User: The target is an X8 domain-containing protein from Mesangiospermae.

Target sequence: MAANLFAYIFLLLSVGTLRTLEADKTWCVAKPSSSQSELLENVNFACSQVDCRILEKGGACYLPDNLINHASIAMNIYYQCKGRNSWNCHFGNTGLITLTDPSK

Starting nanobody, numbered sequentially: QVQLQESGGGLVQAGGSLRLSCAASERTFRYSPMGWYRQAPGKEREFVATINFLGYTKYADSVKGRFTISRDNAKNTVYLQMNSLKPEDTAVYYCAAVPYGGGNRLDYWGQGTQVTVSS

Folding the sequences together gives this model.
Amino acid sequence: MAANLFAYIFLLLSVGTLRTLEADKTWCVAKPSSSQSELLENVNFACSQVDCRILEKGGACYLPDNLINHASIAMNIYYQCKGRNSWNCHFGNTGLITLTDPSK
Amino acid sequence: QVQLQESGGGLVQAGGSLRLSCAASERTFRYSPMGWYRQAPGKEREFVATINFLGYTKYADSVKGRFTISRDNAKNTVYLQMNSLKPEDTAVYYCAAVPYGGGNRLDYWGQGTQVTVSS
Repeated sequence: MAANLFAYIFLLLSVGTLRTLEADKTWCVAKPSSSQSELLENVNFACSQVDCRILEKGGACYLPDNLINHASIAMNIYYQCKGRNSWNCHFGNTGLITLTDPSK
Repeated sequence: QVQLQESGGGLVQAGGSLRLSCAASERTFRYSPMGWYRQAPGKEREFVATINFLGYTKYADSVKGRFTISRDNAKNTVYLQMNSLKPEDTAVYYCAAVPYGGGNRLDYWGQGTQVTVSS
């Protein structure tokens, strides 16, 4: 009787505390100072780990057609898929966590 | 189980052209970089060219302006157009791909195709 009530209360409190883990307020983008070779490495790494279909020519995120855009979207897909941990945006110190959605 | 199959090698006179092809048998390479390396007798394997699924390319200095890498994402196939061939281009040419899942250093290489350039 009391054990079931405690389990429900604990589950409800866990859902409340998990809101901070489910916040979709951070994104990963490439630092403006990143070199072309670093950006290309980031695209190649991220898209070897996650589905980058939206970056194909004609995909929803292909435009603008430049490397910093492509790298930022690829890095962000990886970051979101890995659970938005800060180390998932490191990319050899070329990643920047932002509060602004890079897809606008 | 995952295979890269090269084709298009052969014997060609100096100044001639060849086009190599490499077909990847699995969709897992669709968004990974693919490329070409070569190994001449008695030498270490060297980089030739790479291309990713977005079309960004990189070339060894020794082949810039003569070789062109291209990719057909729908066919999971990469091509190497080799123009103005020189005897020093003689080597076994290997297709290589970065495996899906990253993290591990996996050698996904084809068996190679011989290119011989006669002087």

Model: All structures and binding effects here are predictions from computer-modelled interfaces, not measurements.

User: The first round makes the replacement P33Q in the nanobody. What happens?

Model: P33, in CDR1, rests against target N44. The predicted effect is strongly negative, and the variant has no reliable binding pose. A flexible, polar side chain may be a poor substitute for the nonpolar proline ring.

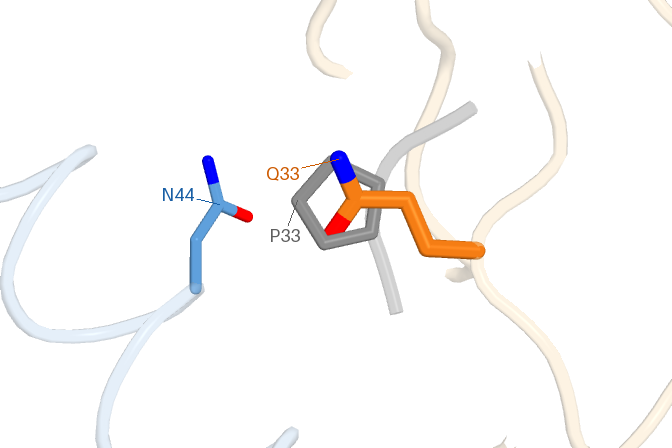
P33Q beside target N44, with the old side chain gray, the new one orange and target residues blue. Each close-up shows one of several predicted models, with close polar atoms joined by dashes; the text goes by what most predictions agree on, which may be fewer bonds.

User: What about S32H together with N52P?

Model: S32 in CDR1 only grazes target S48, while N52 in CDR2 hydrogen-bonds to target N44. The pair is predicted to be very harmful, with no convincing placement on the target. Proline cannot reproduce that hydrogen bond and restricts the backbone, though the larger histidine could also contribute.

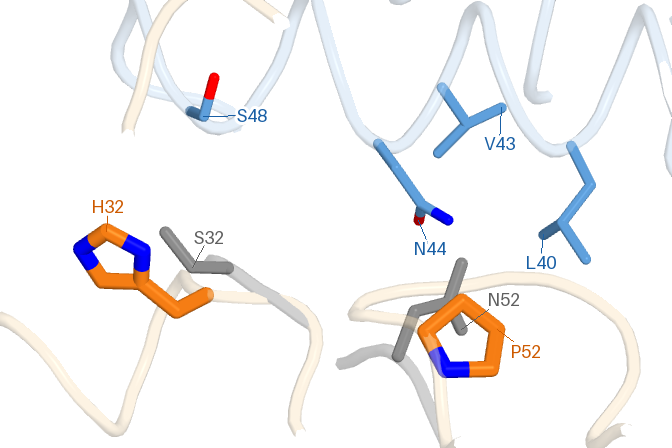
S32H and N52P laid onto the earlier pose, near target L40, V43, N44 and S48.

User: How does Y31R fare?

Model: Y31 in CDR1 lies against target C47, C52, R53 and E56. Arginine is predicted to destabilize the complex. Its contacts are uncertain, but losing the ring and bringing a positive charge near target R53 are plausible costs.

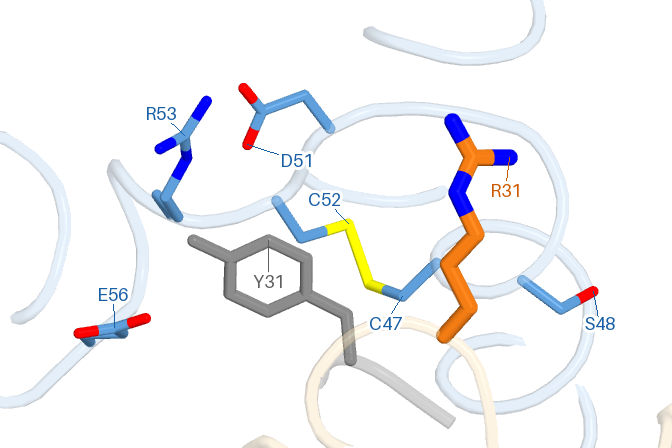
Y31R among target C47, C52, R53 and E56.

User: And L54K with Y56W?

Model: Both sit in CDR2. L54 touches target L55 and H70; Y56 leans on target L40 and L67 and hydrogen-bonds to H70 and the L67 backbone. The predicted effect is sharply negative, and no clear pose emerges. Lysine puts charge on a largely hydrophobic patch and tryptophan lacks the tyrosine hydroxyl, so either could be responsible.

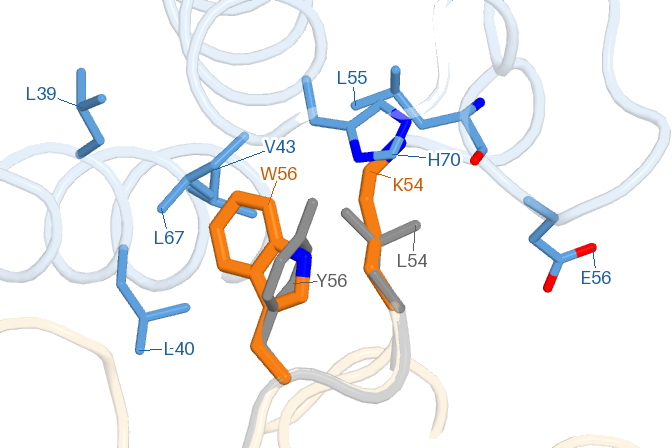
L54K and Y56W superimposed on the earlier pose, with target L40, L55, L67 and H70.

User: Suppose Y31F is combined with P33N.

Model: Y31 covers the patch around target C52 and R53, and P33 meets target N44. Together the replacements are predicted to be harmful. The binding geometry is unresolved. A polar amide at 33 may be unwelcome, as with glutamine, but removing the hydroxyl at 31 could matter too.

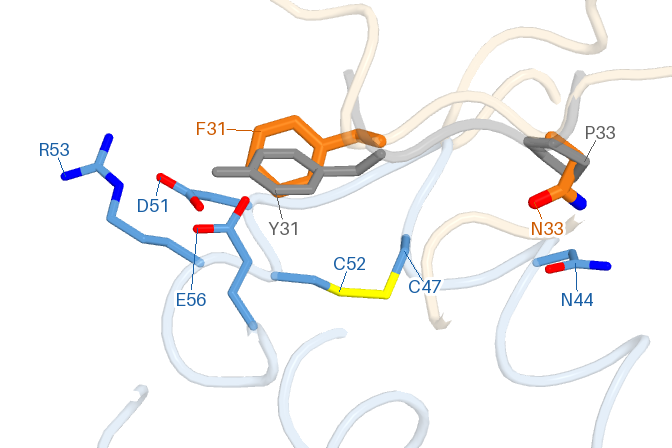
Y31F and P33N placed on the earlier pose, near target N44, C47, C52, R53 and E56.

User: What does P33L do?

Model: It again replaces the proline touching target N44. Leucine is predicted to be harmless, with no real gain, so the starting design remains the current lead. L33 keeps the N44 contact. Binder Y31 leaves target C47 and hydrogen-bonds to E56, while binder Y100 moves from target Q49 to D51. Nonpolar character seems to matter more here than the ring itself.

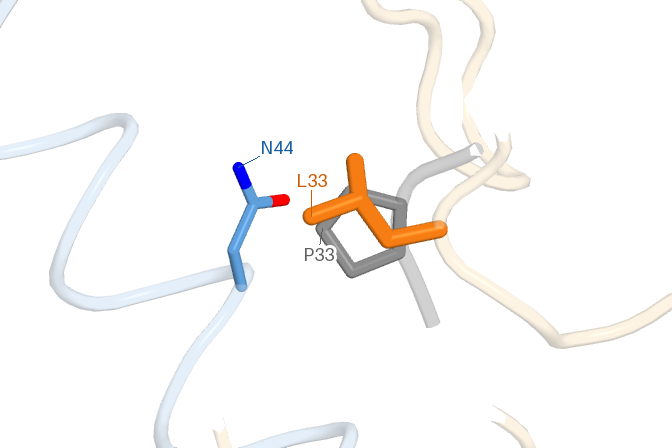
P33L next to target N44.

User: This round pairs F53V with D107H. What is the result?

Model: F53 in CDR2 spreads across target C47, C52, L55 and E56, while D107 in CDR3 has no persistent contact. The predicted effect is strongly positive, and both replacements enter the current lead.

V53 touches only target C47, and the pose shifts. Binder L54 gains target V43, and binder Y31 trades target C47 and R53 for S48. Binder R30 loses its salt bridge to target E56 and approaches the like-charged R53. The smaller valine may let the loops settle more favorably, although its contribution cannot be separated from that of H107, which also lacks a steady partner.

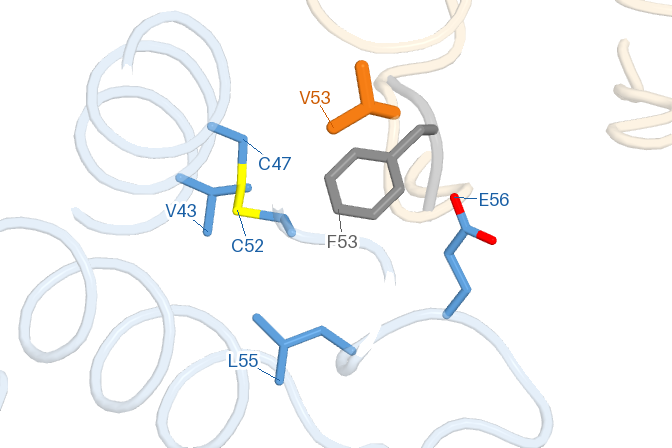
F53V with target V43, C47, C52, L55 and E56.

User: From there, what about V53Y?

Model: V53 sits against target C47. Tyrosine is predicted to destabilize the complex greatly. It reaches target C52 and hydrogen-bonds to E56, but the nanobody shifts: binder Y31 leaves target S48 for D51, and binder Y100 loses target F45. A large ring apparently costs more in overall fit than its hydrogen bond repays.

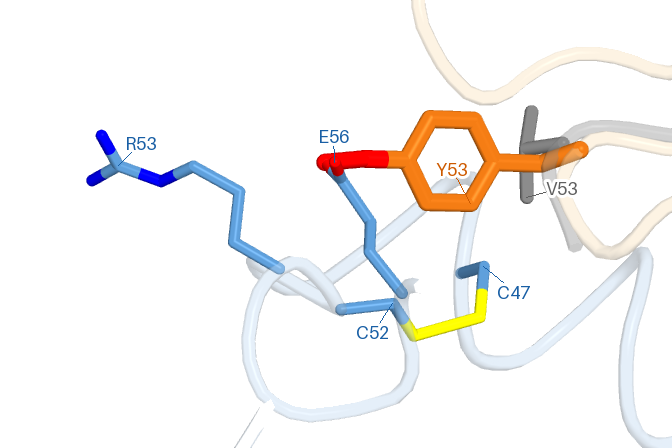
V53Y near target C47, C52, R53 and E56.

User: And Y31H with V53W?

Model: In the current lead, Y31 touches target S48 and V50, and V53 touches target C47. This combination is predicted to be very harmful. W53 spans target C47, C52, L55 and E56, and H31 hydrogen-bonds to E56. The pose moves and binder R30 regains its salt bridge, but contacts with target V43 and F45 disappear. This resembles the starting arrangement, suggesting that bulk at 53 encourages it, though histidine may share the blame.

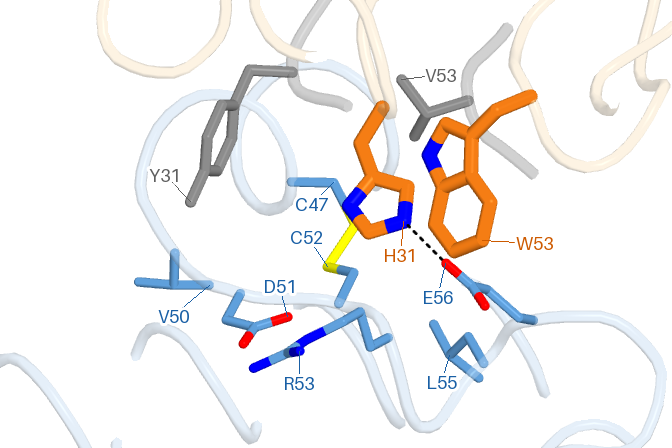
Y31H and V53W amid target C47, V50, C52, R53, L55 and E56.

User: What happens with R30E?

Model: R30 in CDR1 lies close to target R53, positive beside positive. Reversing its charge has a strongly negative predicted effect and leaves no dependable pose. Simple electrostatics would suggest the opposite, so the contacts do not explain this result.

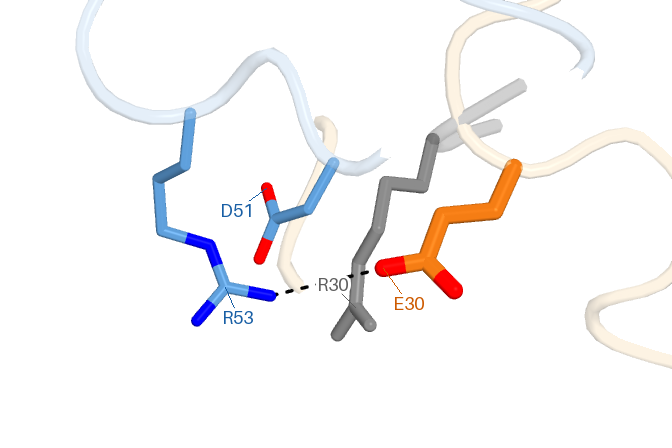
R30E beside target D51 and R53.

User: How about R30L plus Y56F?

Model: R30 neighbors target R53, and Y56 hydrogen-bonds to target H70 and the L67 backbone. These replacements are predicted to destabilize the complex severely, and the nanobody cannot be placed with confidence. Phenylalanine's missing hydroxyl is a plausible cause, but the preceding round suggests that losing arginine could also be costly.

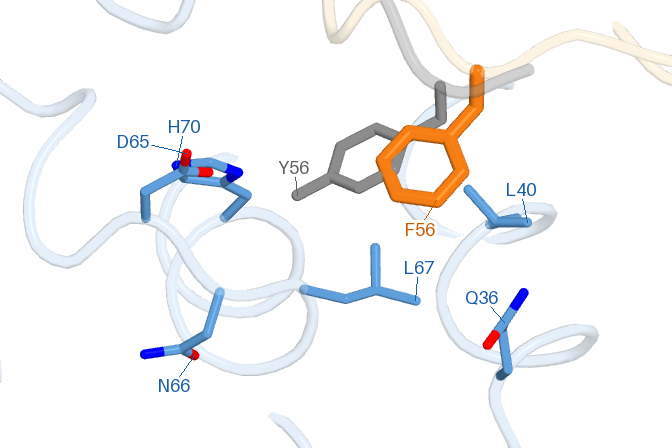
Y56F with target L40, N66, L67 and H70.

User: What do K58S and L106Y do together?

Model: Neither K58 in CDR2 nor L106 in CDR3 touches the target consistently. The pair is predicted to be helpful and joins the current lead. The new residues make no lasting contacts either. An indirect influence on loop shape is possible, but neither can be credited individually.

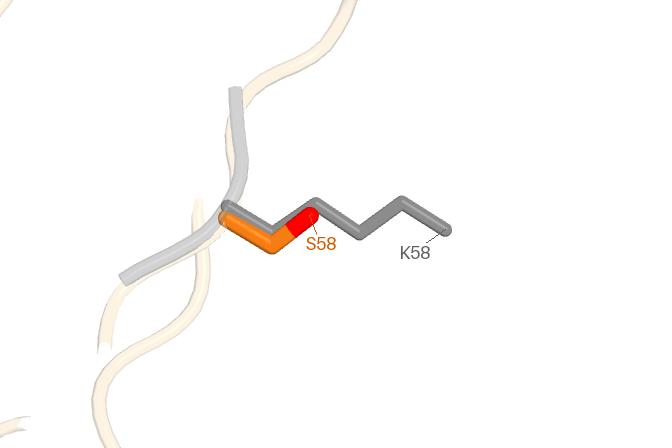
K58S, with no target residue close enough to draw.

User: And R30A with Y31R?

Model: R30 now rests against target R53, and Y31 against target S48 and V50. Here the predicted effect is negative. A30 has no regular partner, while R31 hydrogen-bonds to the backbone of target Q49. That bond probably fails to make up for the lost packing.

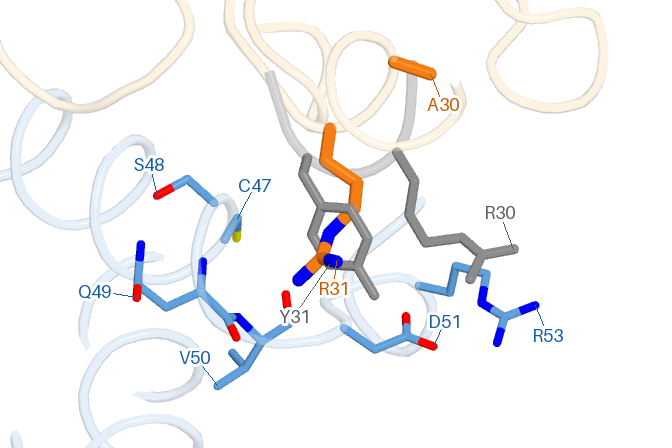
R30A and Y31R near target S48, Q49, V50 and R53.

User: What about R30W with N52Q?

Model: R30 contacts target R53, and N52 makes its hydrogen bond to target N44. The change is predicted to be highly harmful, with no well-defined pose. Glutamine's extra carbon may misplace the amide, and tryptophan may fit poorly at 30; this round cannot distinguish them.

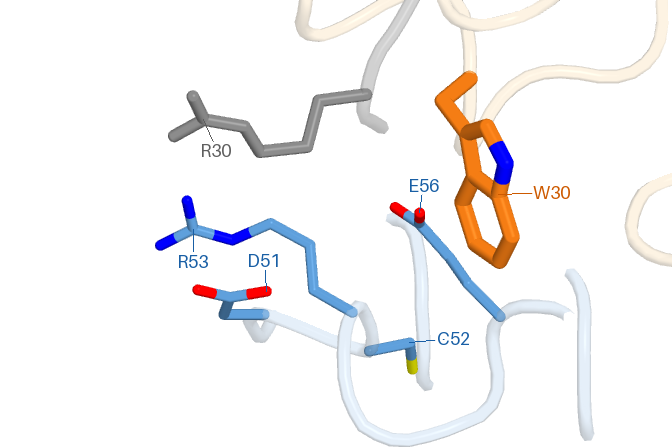
R30W among target D51, C52, R53 and E56.

User: How do Y56I and Y100R fare?

Model: Y56 nestles among target L40, L67 and H70. Y100 in CDR3 lies along target N44, F45 and S48 and hydrogen-bonds to E41. Replacing both is predicted to destabilize the complex greatly. No trustworthy pose remains, perhaps because each tyrosine supplies a broad ring and hydrogen bonding that its substitute cannot match.

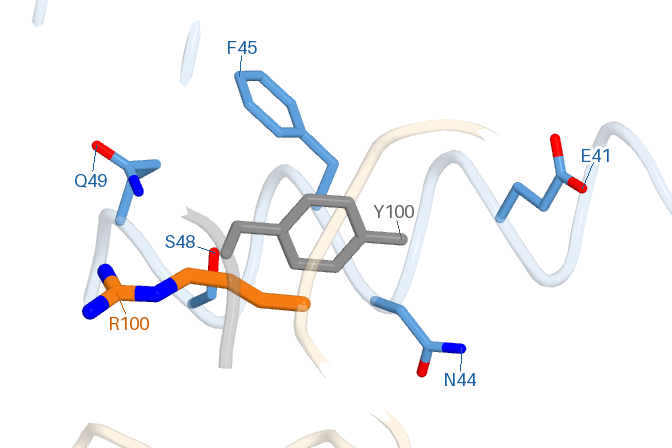
Y100R alongside target E41, N44, F45, S48 and Q49.

User: What does N52H do alone?

Model: N52 is hydrogen-bonded to target N44. The predicted effect of histidine is strongly negative, and its contacts cannot be assigned reliably. Histidine can form hydrogen bonds too, so the site probably depends on asparagine's particular size and geometry.

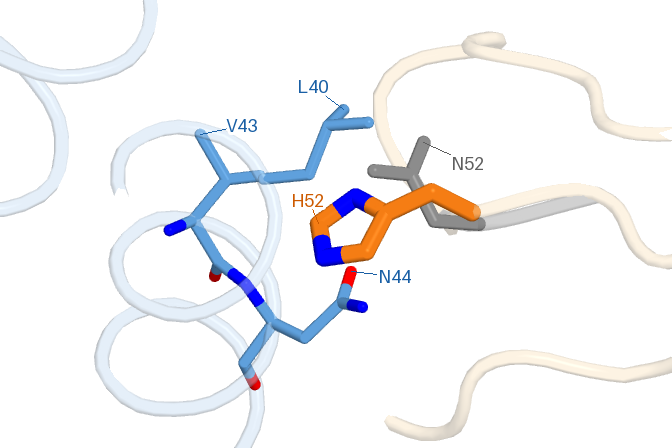
N52H overlaid on the earlier pose, near target L40, V43 and N44.

User: And P99R?

Model: P99 in CDR3 has no sustained contact with the target. Arginine is predicted to stabilize the complex, and this variant becomes the current lead. R99 has no steady partner either, so direct contacts do not explain the gain. Removing proline may let the loop carrying binder Y100 adjust.

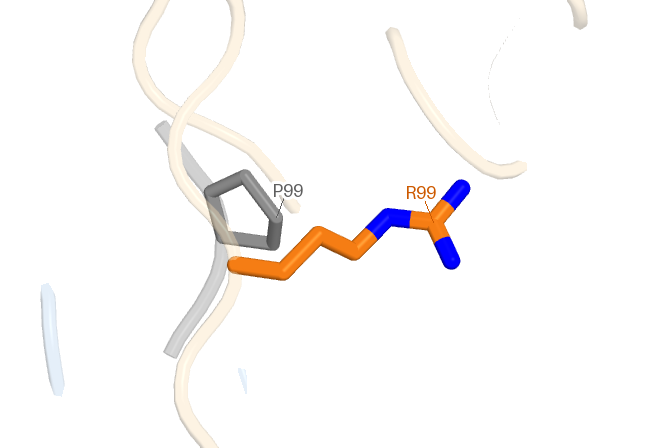
P99R, with no target residue near enough to show.

User: What happens with P33Q and V53F?

Model: P33 touches target N44, and V53 touches target C47. The pair is predicted to be very harmful. Q33 retains N44 and F53 extends to target C52 and E56, but binder Y31 loses target S48 and V50, and binder L54 loses target V43. Both may contribute, since glutamine at 33 and an aromatic ring at 53 each fare poorly in earlier rounds.

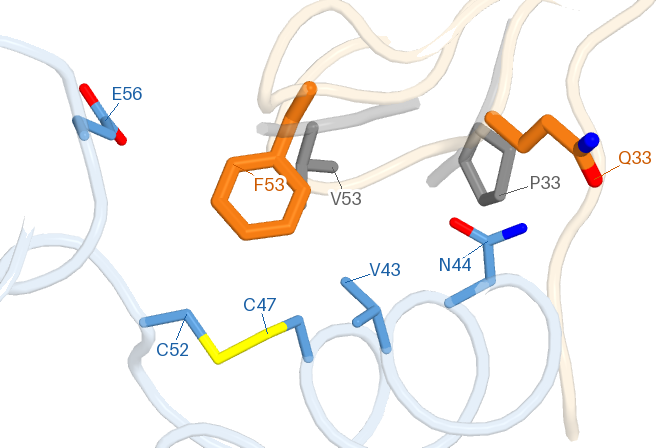
P33Q and V53F with target V43, N44, C47, C52 and E56.

User: Which design comes out best, and what does this target want?

Model: The best carries F53V, K58S, P99R, L106Y and D107H. It has a confidently modelled interface and is predicted to bind far better than the start.

Its sequence is: QVQLQESGGGLVQAGGSLRLSCAASERTFRYSPMGWYRQAPGKEREFVATINVLGYTSYADSVKGRFTISRDNAKNTVYLQMNSLKPEDTAVYYCAAVRYGGGNRYHYWGQGTQVTVSS

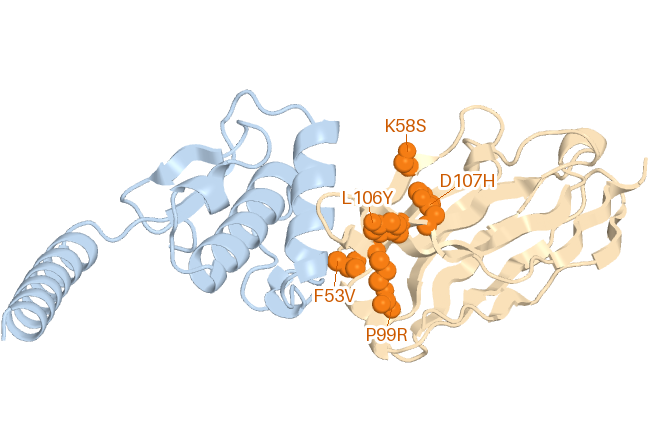
The whole final complex, with the target pale blue, the binder pale orange and side chains that differ from the start as orange spheres.

The predictions favor a CDR2 with asparagine at 52 to hydrogen-bond to target N44, a compact valine at 53 against target C47, and a hydrophobic leucine at 54 against target V43 and L55. Tyrosine at 56 supplies both packing and hydrogen bonds around target L40, L67 and H70.

In CDR1, they favor tyrosine at 31 over target S48 and V50, a nonpolar residue at 33, and keeping arginine at 30 despite the nearby target R53. In CDR3, binder Y100 covers target N44, F45 and S48, and binder R105 forms a salt bridge with target E41. The replacements at 58, 99, 106 and 107 accompany predicted gains without steady contacts of their own.

The predictions argue against aromatic bulk at 53, polar amides at 33, a negative charge at 30, arginine at 31 and reshaping the side chain at 52. They also support keeping binder L54, Y56 and Y100, though that evidence comes only from paired replacements.